# Side-chain recognition between a helical minibinder and a site-specific integrase

Target, a site-specific integrase from Enterobacterales: MGKKSARRSRVLTDDEIRDLWRSINTDYDNHELSYENRIILRFLVVFGCRLSEVLLSSWVEWDFDKKLWRVPADHSKNGREIIRPIPDGMFNWLVTLKKITGNKENVIGFDMRQCTASVTIGKTWKRMKHSEKWTAHDMRRVFATKLSDHGFEHNVVEQLLGHTLGGVAGVYNRSQYMDRKKEAMNWWYDYLNKQISGDSNDSNSYA

Starting binder, 81 residues: MRSLEELKAELEELLDRAIDAQQNGPPKERRKIIKELAKDHKEIFREYKRRAKEDGGATGSDVFDLELGQQAIMRLAKRER

Predicted starting complex, target first:
Amino acid sequence: MGKKSARRSRVLTDDEIRDLWRSINTDYDNHELSYENRIILRFLVVFGCRLSEVLLSSWVEWDFDKKLWRVPADHSKNGREIIRPIPDGMFNWLVTLKKITGNKENVIGFDMRQCTASVTIGKTWKRMKHSEKWTAHDMRRVFATKLSDHGFEHNVVEQLLGHTLGGVAGVYNRSQYMDRKKEAMNWWYDYLNKQISGDSNDSNSYA
Amino acid sequence: MRSLEELKAELEELLDRAIDAQQNGPPKERRKIIKELAKDHKEIFREYKRRAKEDGGATGSDVFDLELGQQAIMRLAKRER
Repeated sequence: MGKKSARRSRVLTDDEIRDLWRSINTDYDNHELSYENRIILRFLVVFGCRLSEVLLSSWVEWDFDKKLWRVPADHSKNGREIIRPIPDGMFNWLVTLKKITGNKENVIGFDMRQCTASVTIGKTWKRMKHSEKWTAHDMRRVFATKLSDHGFEHNVVEQLLGHTLGGVAGVYNRSQYMDRKKEAMNWWYDYLNKQISGDSNDSNSYA
Repeated sequence: MRSLEELKAELEELLDRAIDAQQNGPPKERRKIIKELAKDHKEIFREYKRRAKEDGGATGSDVFDLELGQQAIMRLAKRER
């Protein structure tokens, strides 16, 4: 296995996930993450999506009535639409973001090349004093691993990641997949918030 | 003393007014208006966070949503130079 990466499966610990989620949600004065990186990382962490899917996203992809994010086929690595439910708890944050950026071409409200975003996000582990490097792509691994460990079905997780389903997956009711995907997204968002629910964001910001 | 809901509504209104000032305000007055709105927003957001913590701090969700608005208004205030 001379070509196999030694770092096949970097999955952040619960402490590292807590640190990251706290930094994403801490006000700007804490300076661990820039405004831009907080927005990008929130999408990456919550949706387990690819960096390009965030950077290319426009508001036409977002159905606020059905609470869905529809990544179009031409933005998807596999050339297929990816449908991700919006977690209920994130909905108001997205409404606020749309107020701020709704007159812009993209959802995030700024242009950033993928190489630039990859580099700046790739430095985050060091700023957080984590002992092992992680990158934007590792957010997908965390998402998939935590959902699977909690017991969500392989096909549900694979659809959320934007992977094609193999075998007899087409015999399952698509309405059941959407309901299970929504349950997974809501569980994941609740899990993230539970990591910091005993922490007030007041002590470090206002001392 | 204003309720948490009243503070939240004022924060949302201040954000809306800052966005409107940025898009539609007279250029000479826009800078001053946005900076005053950002100052007011910062004070009210500090009070909101204090009051939300006193109520048990049960959820950070509203705080996280409102913090996005504060960051946005502060960035608008910086752009005016």

The site comprised several target helices and adjoining loops, with a hydrophobic patch (Trp93, Leu97, Ile100), two tyrosines (Tyr28, Tyr35) and scattered charges (Asp27, Glu36, Arg38, Lys99). The starting binder laid its third helix across this surface, flanked by contacts from the first and second. All structures, contacts and outcomes described here were computed, and none was measured. Each variant was compared with the parent sequence, the best design up to that point.

## Leu49, Ala53 and Asp71

With leucine in place of Lys49, alanine in place of Lys53 and aspartate in place of Gln71, the variant ranked worse. On the second helix, Leu49 could not maintain the salt bridge to target Asp27. On the third, Asp71 paired with target Arg38 but no longer reached target Tyr28.

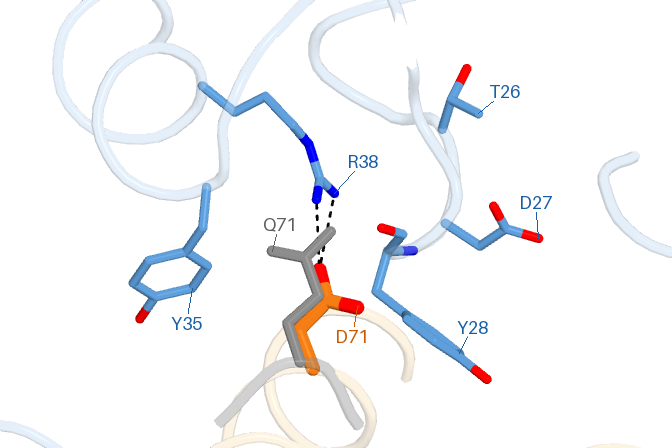
Aspartate in place of Gln71 near target Tyr28, Tyr35 and Arg38, with the old side chain gray, the new one orange and target residues blue. Dashes in these pictures mark polar contacts in a single prediction; the description keeps to bonds found in a majority of the models.

## Gly23, Phe49 and Glu71

Glycine in place of Gln23, phenylalanine in place of Lys49 and glutamate in place of Gln71 ranked far worse. No reliable binding mode emerged, so contacts could not explain the result. Losing the lysine's charge and putting flexible glycine in the first helix were both plausible costs.

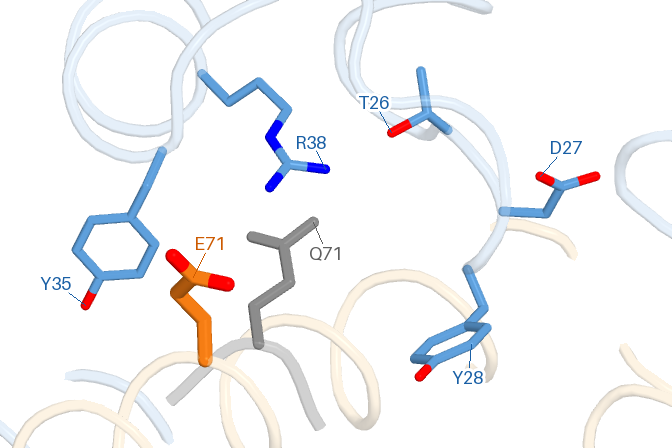
Glutamate in place of Gln71, with target Tyr28, Tyr35 and Arg38.

## Leu67, Glu71 and Gln75

Leucine in place of Glu67, glutamate in place of Gln71 and glutamine in place of Arg75 left the ranking essentially unchanged. Leu67 gave up a salt bridge to target Arg38 and a backbone hydrogen bond, but removed a negative charge beside target Asp27. Glu71 took over the Arg38 pairing, while Gln75 lost the bridge to target Glu36. Gains and losses may have cancelled.

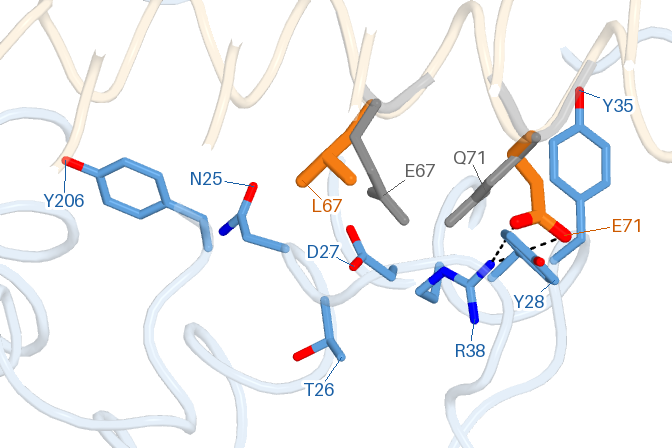
Leucine in place of Glu67 and glutamate in place of Gln71, with target Asp27, Tyr35 and Arg38.

## Gln19, Asn53 and Ile64

The variant with glutamine in place of Ile19, asparagine in place of Lys53 and isoleucine in place of Phe64 ranked worse. Polar Gln19 only grazed target Lys99 and Ile100, against which isoleucine had packed. Ile64 kept target Asn25 but fell short of target Ile196, suggesting a loss of hydrophobic burial at both positions.

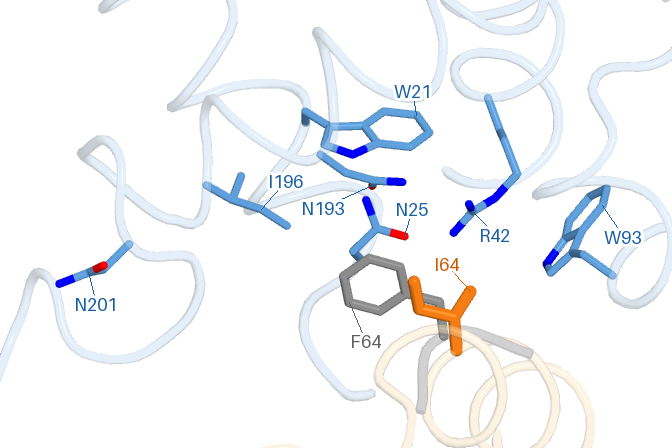
Isoleucine in place of Phe64, with target Asn25 and Ile196.

## Gly67, Glu71 and Asp72

Glycine in place of Glu67, glutamate in place of Gln71 and aspartate in place of Ala72 also ranked worse. The binder shifted, and Gly67 retained none of the glutamate's contacts. Ala72 had rested against target Ile100, a poor neighbor for a carboxylate, and Asp72 lost that contact.

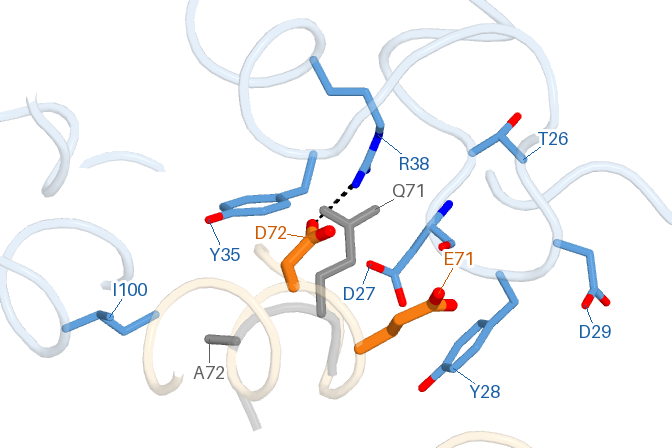
Glutamate in place of Gln71 and aspartate in place of Ala72, with target Tyr28, Tyr35 and Ile100.

## Ile67, Ser68 and Ile71

Isoleucine in place of Glu67, serine in place of Leu68 and isoleucine in place of Gln71 gave a worse ranking. Leu68 had covered target Trp93, Thr96, Leu97 and Ile100, whereas serine reached only Trp93. Its hydrogen bond there, and new binder contacts with target Tyr28, apparently did not offset the uncovered patch and Glu67's lost salt bridge.

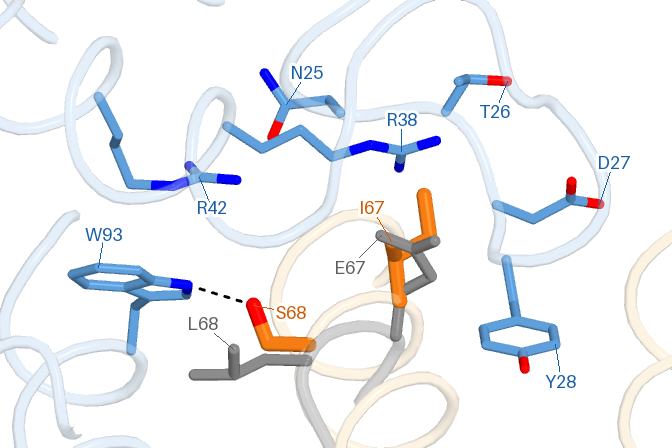
Isoleucine in place of Glu67 and serine in place of Leu68, with target Thr26, Arg38 and Trp93.

## Met68 and Asn70

Carrying methionine in place of Leu68 and asparagine in place of Gln70, this variant ranked worse. Methionine stayed on the hydrophobic patch but missed target Ile100, and binder Asp65 lost its hydrogen bond to the backbone of target Trp93. Since Gln70 had made little contact, the fit of the flexible, unbranched methionine was the likelier cause.

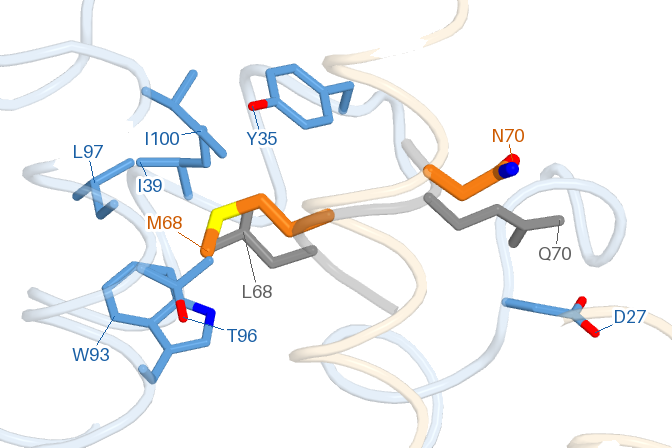
Methionine in place of Leu68 and asparagine in place of Gln70, with target Asp27, Trp93 and Ile100.

## Leu19, Ile65 and Ile68

Leucine in place of Ile19, isoleucine in place of Asp65 and isoleucine in place of Leu68 ranked better, and this variant became the parent sequence. In a shifted pose, Ile65 packed against target Trp93, Thr96 and Leu97, while Ile68 extended to target Tyr35 and Ile39. Leu19 stayed on target Lys99, and binder Ser61 gained a hydrogen bond to target Arg42. Replacing a charge beside the hydrophobic patch plausibly helped, although no mutation was tested alone.

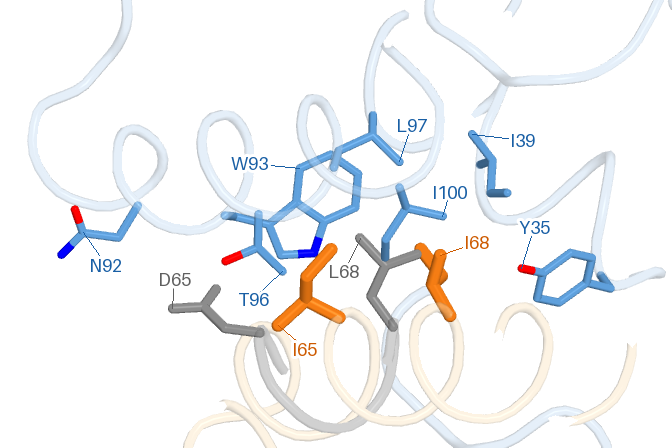
Isoleucine in place of both Leu68 and Asp65, with target Ile39, Trp93, Thr96 and Leu97.

## Gln16, Met49 and Lys58

With glutamine in place of Asp16, methionine in place of Lys49 and lysine in place of Ala58, the ranking was worse. The salt bridges to target Lys99 and Asp27 disappeared, and the binder moved. Met49 found target Tyr28 and binder Lys53 paired with target Asp29, seemingly without compensating.

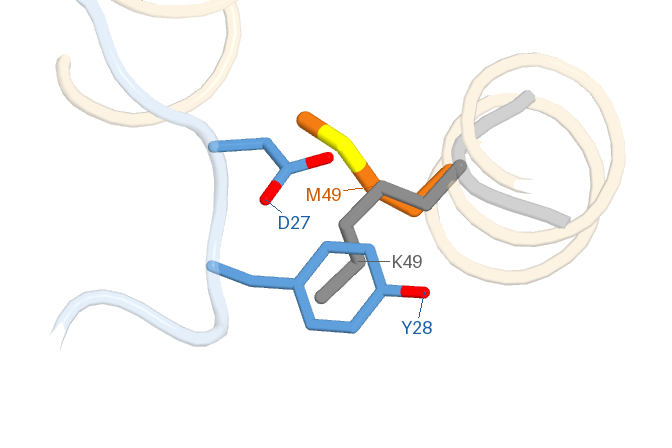
Methionine in place of Lys49 near target Asp27 and Tyr28, with the old binder superimposed on the new pose.

## Glu16, Ile19 and Phe71

Glutamate in place of Asp16, isoleucine in place of Leu19 and phenylalanine in place of Gln71 ranked about level with the parent sequence. Despite keeping the charge, Glu16 did not hold target Lys99, and Ile19 made only light contact. Phe71 lay against target Tyr28 as well as Tyr35, and this aromatic packing may have balanced the losses.

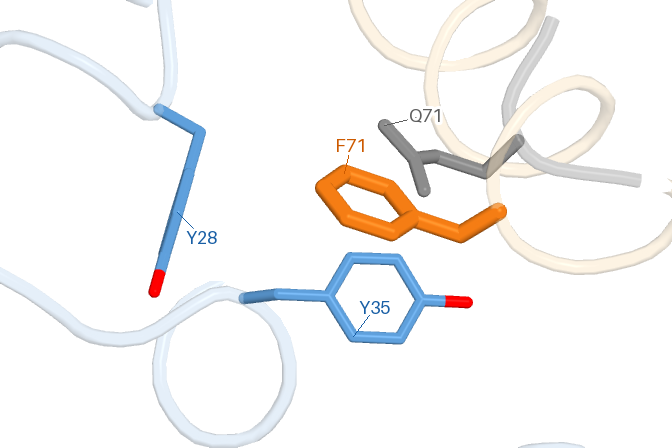
Phenylalanine in place of Gln71, with target Tyr28 and Tyr35.

## Lys7 and Lys60

The combination of lysine in place of Leu7 and lysine in place of Gly60 ranked far worse. Lys60, at the start of the third helix, gained contact with target Asn25 and Ile196, though binder Val63 left target Tyr206. Position 7 lay outside the interface with either side chain, so a charge there may have disturbed the binder's own fold.

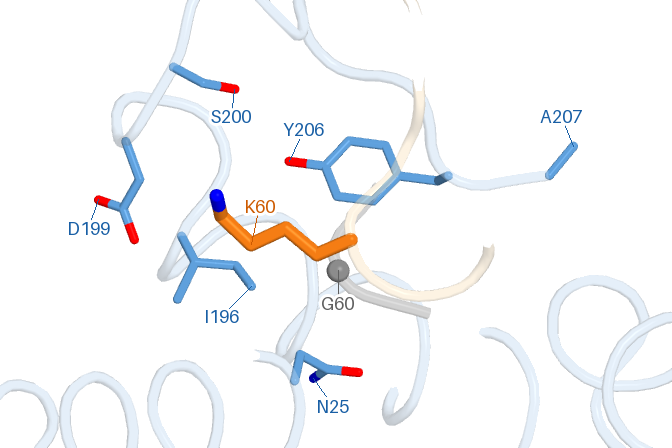
Lysine in place of Gly60, with target Asn25, Ile196 and Tyr206.

## Arg42, Asn61 and Tyr75

A variant with arginine in place of Lys42, asparagine in place of Ser61 and tyrosine in place of Arg75 ranked better and was carried forward. The pose shifted, and binder Arg42 formed a salt bridge with target Asp29. Asn61 exchanged serine's bond to target Arg42 for hydrogen bonds to target Tyr189 and the Gly89 backbone, as suits an amide that both donates and accepts.

Where Arg75 had lost steady contact, Tyr75 packed on target Tyr35 and hydrogen-bonded to target Glu36. Binder Phe64 also returned to target Asn25 and Ile196. Any of these changes could have contributed.

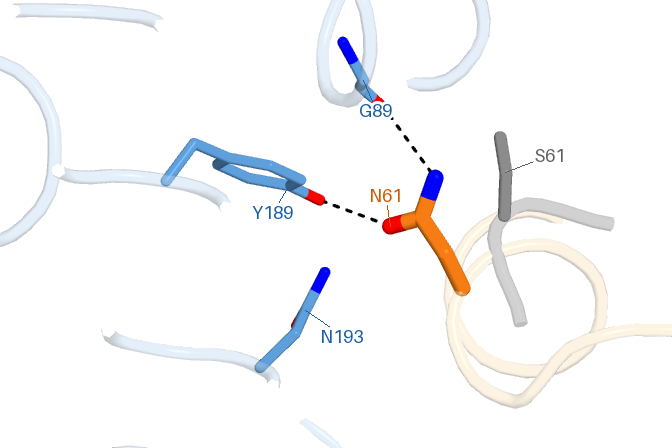
Asparagine in place of Ser61 near target Gly89 and Tyr189, with the old binder superimposed on the new pose.

## Thr52, Met58 and Lys61

Threonine in place of Ala52, methionine in place of Ala58 and lysine in place of Asn61 ranked far worse. Lys61 made neither of asparagine's hydrogen bonds, and the binder shifted, parting Ile65 from target Trp93. The alanines had only brushed the target's tail, making the lost amide a likely contributor.

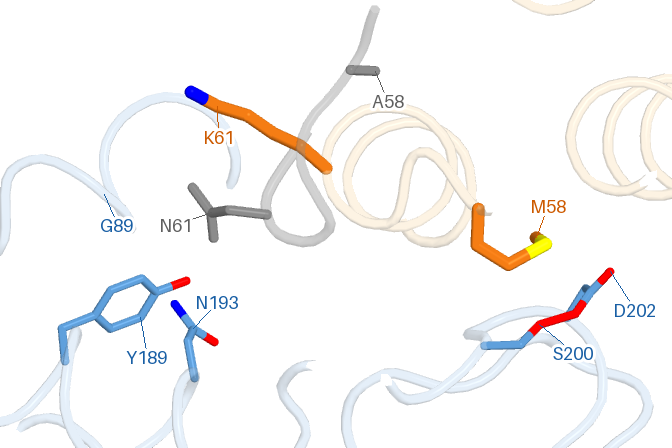
Lysine in place of Asn61 and methionine in place of Ala58, with target Gly89, Tyr189 and Ser200.

## Leu59, Gly63 and Val75

Leucine in place of Thr59, glycine in place of Val63 and valine in place of Tyr75 produced a far worse ranking. The complex could not be modelled with confidence, leaving the cause uncertain. Val63 had packed on target Tyr206 and Tyr75 on target Tyr35 and Glu36, and both replacements were smaller and poor helix formers.

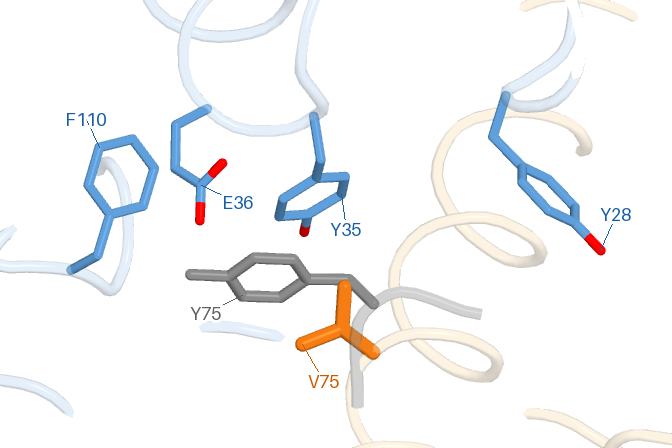
Valine in place of Tyr75, with target Tyr35 and Glu36.

## Pro53, Trp64 and Val65

With proline in place of Lys53, tryptophan in place of Phe64 and valine in place of Ile65, the variant ranked far worse. Trp64 kept phenylalanine's partners, but Val65 no longer reached target Trp93, and binder Asn61 lost its hydrogen bonds. Pro53 gave up contacts with target Ser203 and Tyr206 and may have distorted the second helix.

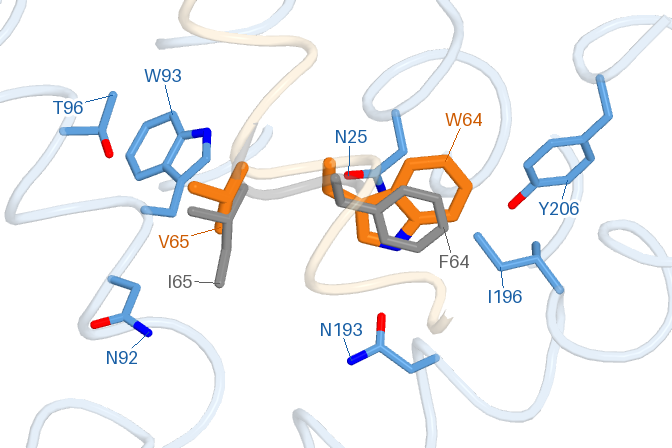
Tryptophan in place of Phe64 and valine in place of Ile65, with target Asn92, Trp93 and Ile196.

## Gly16 and Val64

Glycine in place of Asp16 together with valine in place of Phe64 ranked far worse. The salt bridge to target Lys99 vanished, and valine, like isoleucine earlier, failed to reach target Ile196. A restored pairing of binder Glu67 with target Arg38 was apparently insufficient.

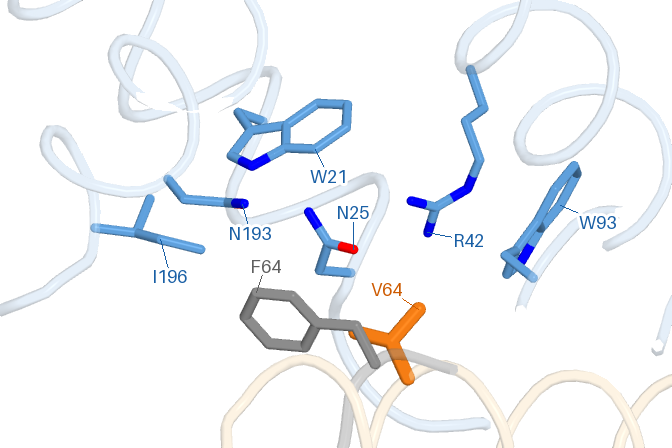
Valine in place of Phe64, with target Trp21, Asn25 and Ile196.

## Leu60, Pro64 and Gln67

The ranking was worse with leucine in place of Gly60, proline in place of Phe64 and glutamine in place of Glu67. Gln67 removed the like charge beside target Asp27, but Leu60 found no partner and Pro64 scarcely met the target. Binder Asn61 again lost its hydrogen bonds, perhaps because proline distorted the helix.

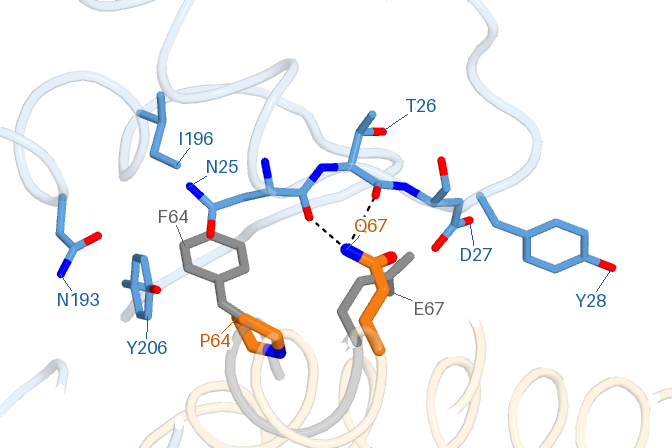
Glutamine in place of Glu67 and proline in place of Phe64, with target Asn25, Asp27 and Ile196.

## Lys60 and Leu68

Lysine in place of Gly60 and leucine in place of Ile68 ranked better, and both were kept. Where glycine had made only glancing contact, Lys60 lay along target Asn193, Ile196 and Ser197, hydrogen-bonding to Ser197 and the backbone of target Tyr206 and Ala207. Leu68 traded target Ile39 for Ile100, and binder Phe64 gained target Trp21. The earlier Lys60 variant had therefore probably suffered from Lys7 or from its different parent sequence.

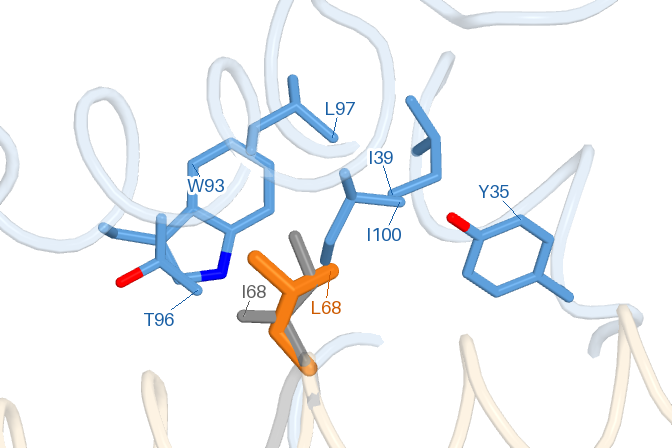
Leucine in place of Ile68, with target Ile39, Trp93, Leu97 and Ile100.

## The final design

This last variant was the best overall, ranking far better than the start with a confidently predicted interface. It differed from the start by Leu19, Arg42, Lys60, Asn61, Ile65 and Tyr75.

Final binder: MRSLEELKAELEELLDRALDAQQNGPPKERRKIIKELAKDHREIFREYKRRAKEDGGATKNDVFILELGQQAIMYLAKRER

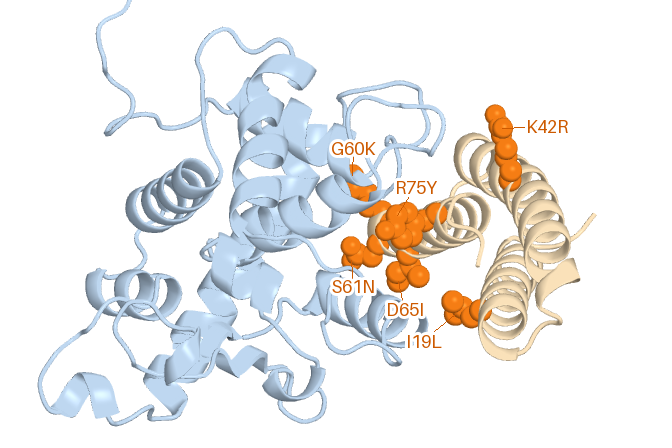
The final complex, with the target pale blue, the binder pale orange and side chains differing from the start as orange spheres.

## What the target wants from a binder

The predictions favored a third helix with a hydrophobic center: phenylalanine at 64 against target Trp21, Asn25 and Ile196, and isoleucine at 65 with leucine or isoleucine at 68 over the target's Trp93 patch. Binder Ala72 and the first helix's Leu15 and Leu19 covered target Ile100, while binder Gln71 lay against target Tyr28 and Tyr35.

Around this center they favored polar groups of suitable reach: lysine at 60 for target Ser197 and the tail backbone, asparagine at 61 for target Gly89 and Tyr189, and tyrosine at 75 for target Tyr35 and Glu36. Binder Asp16 and Lys49 supplied salt bridges to target Lys99 and Asp27.

The predictions argued against replacing Phe64, putting serine or methionine at 68, removing the charge at 16 or 49, and introducing glycine or proline into the helices. Because mutations always came in groups, each of these preferences remained an inference.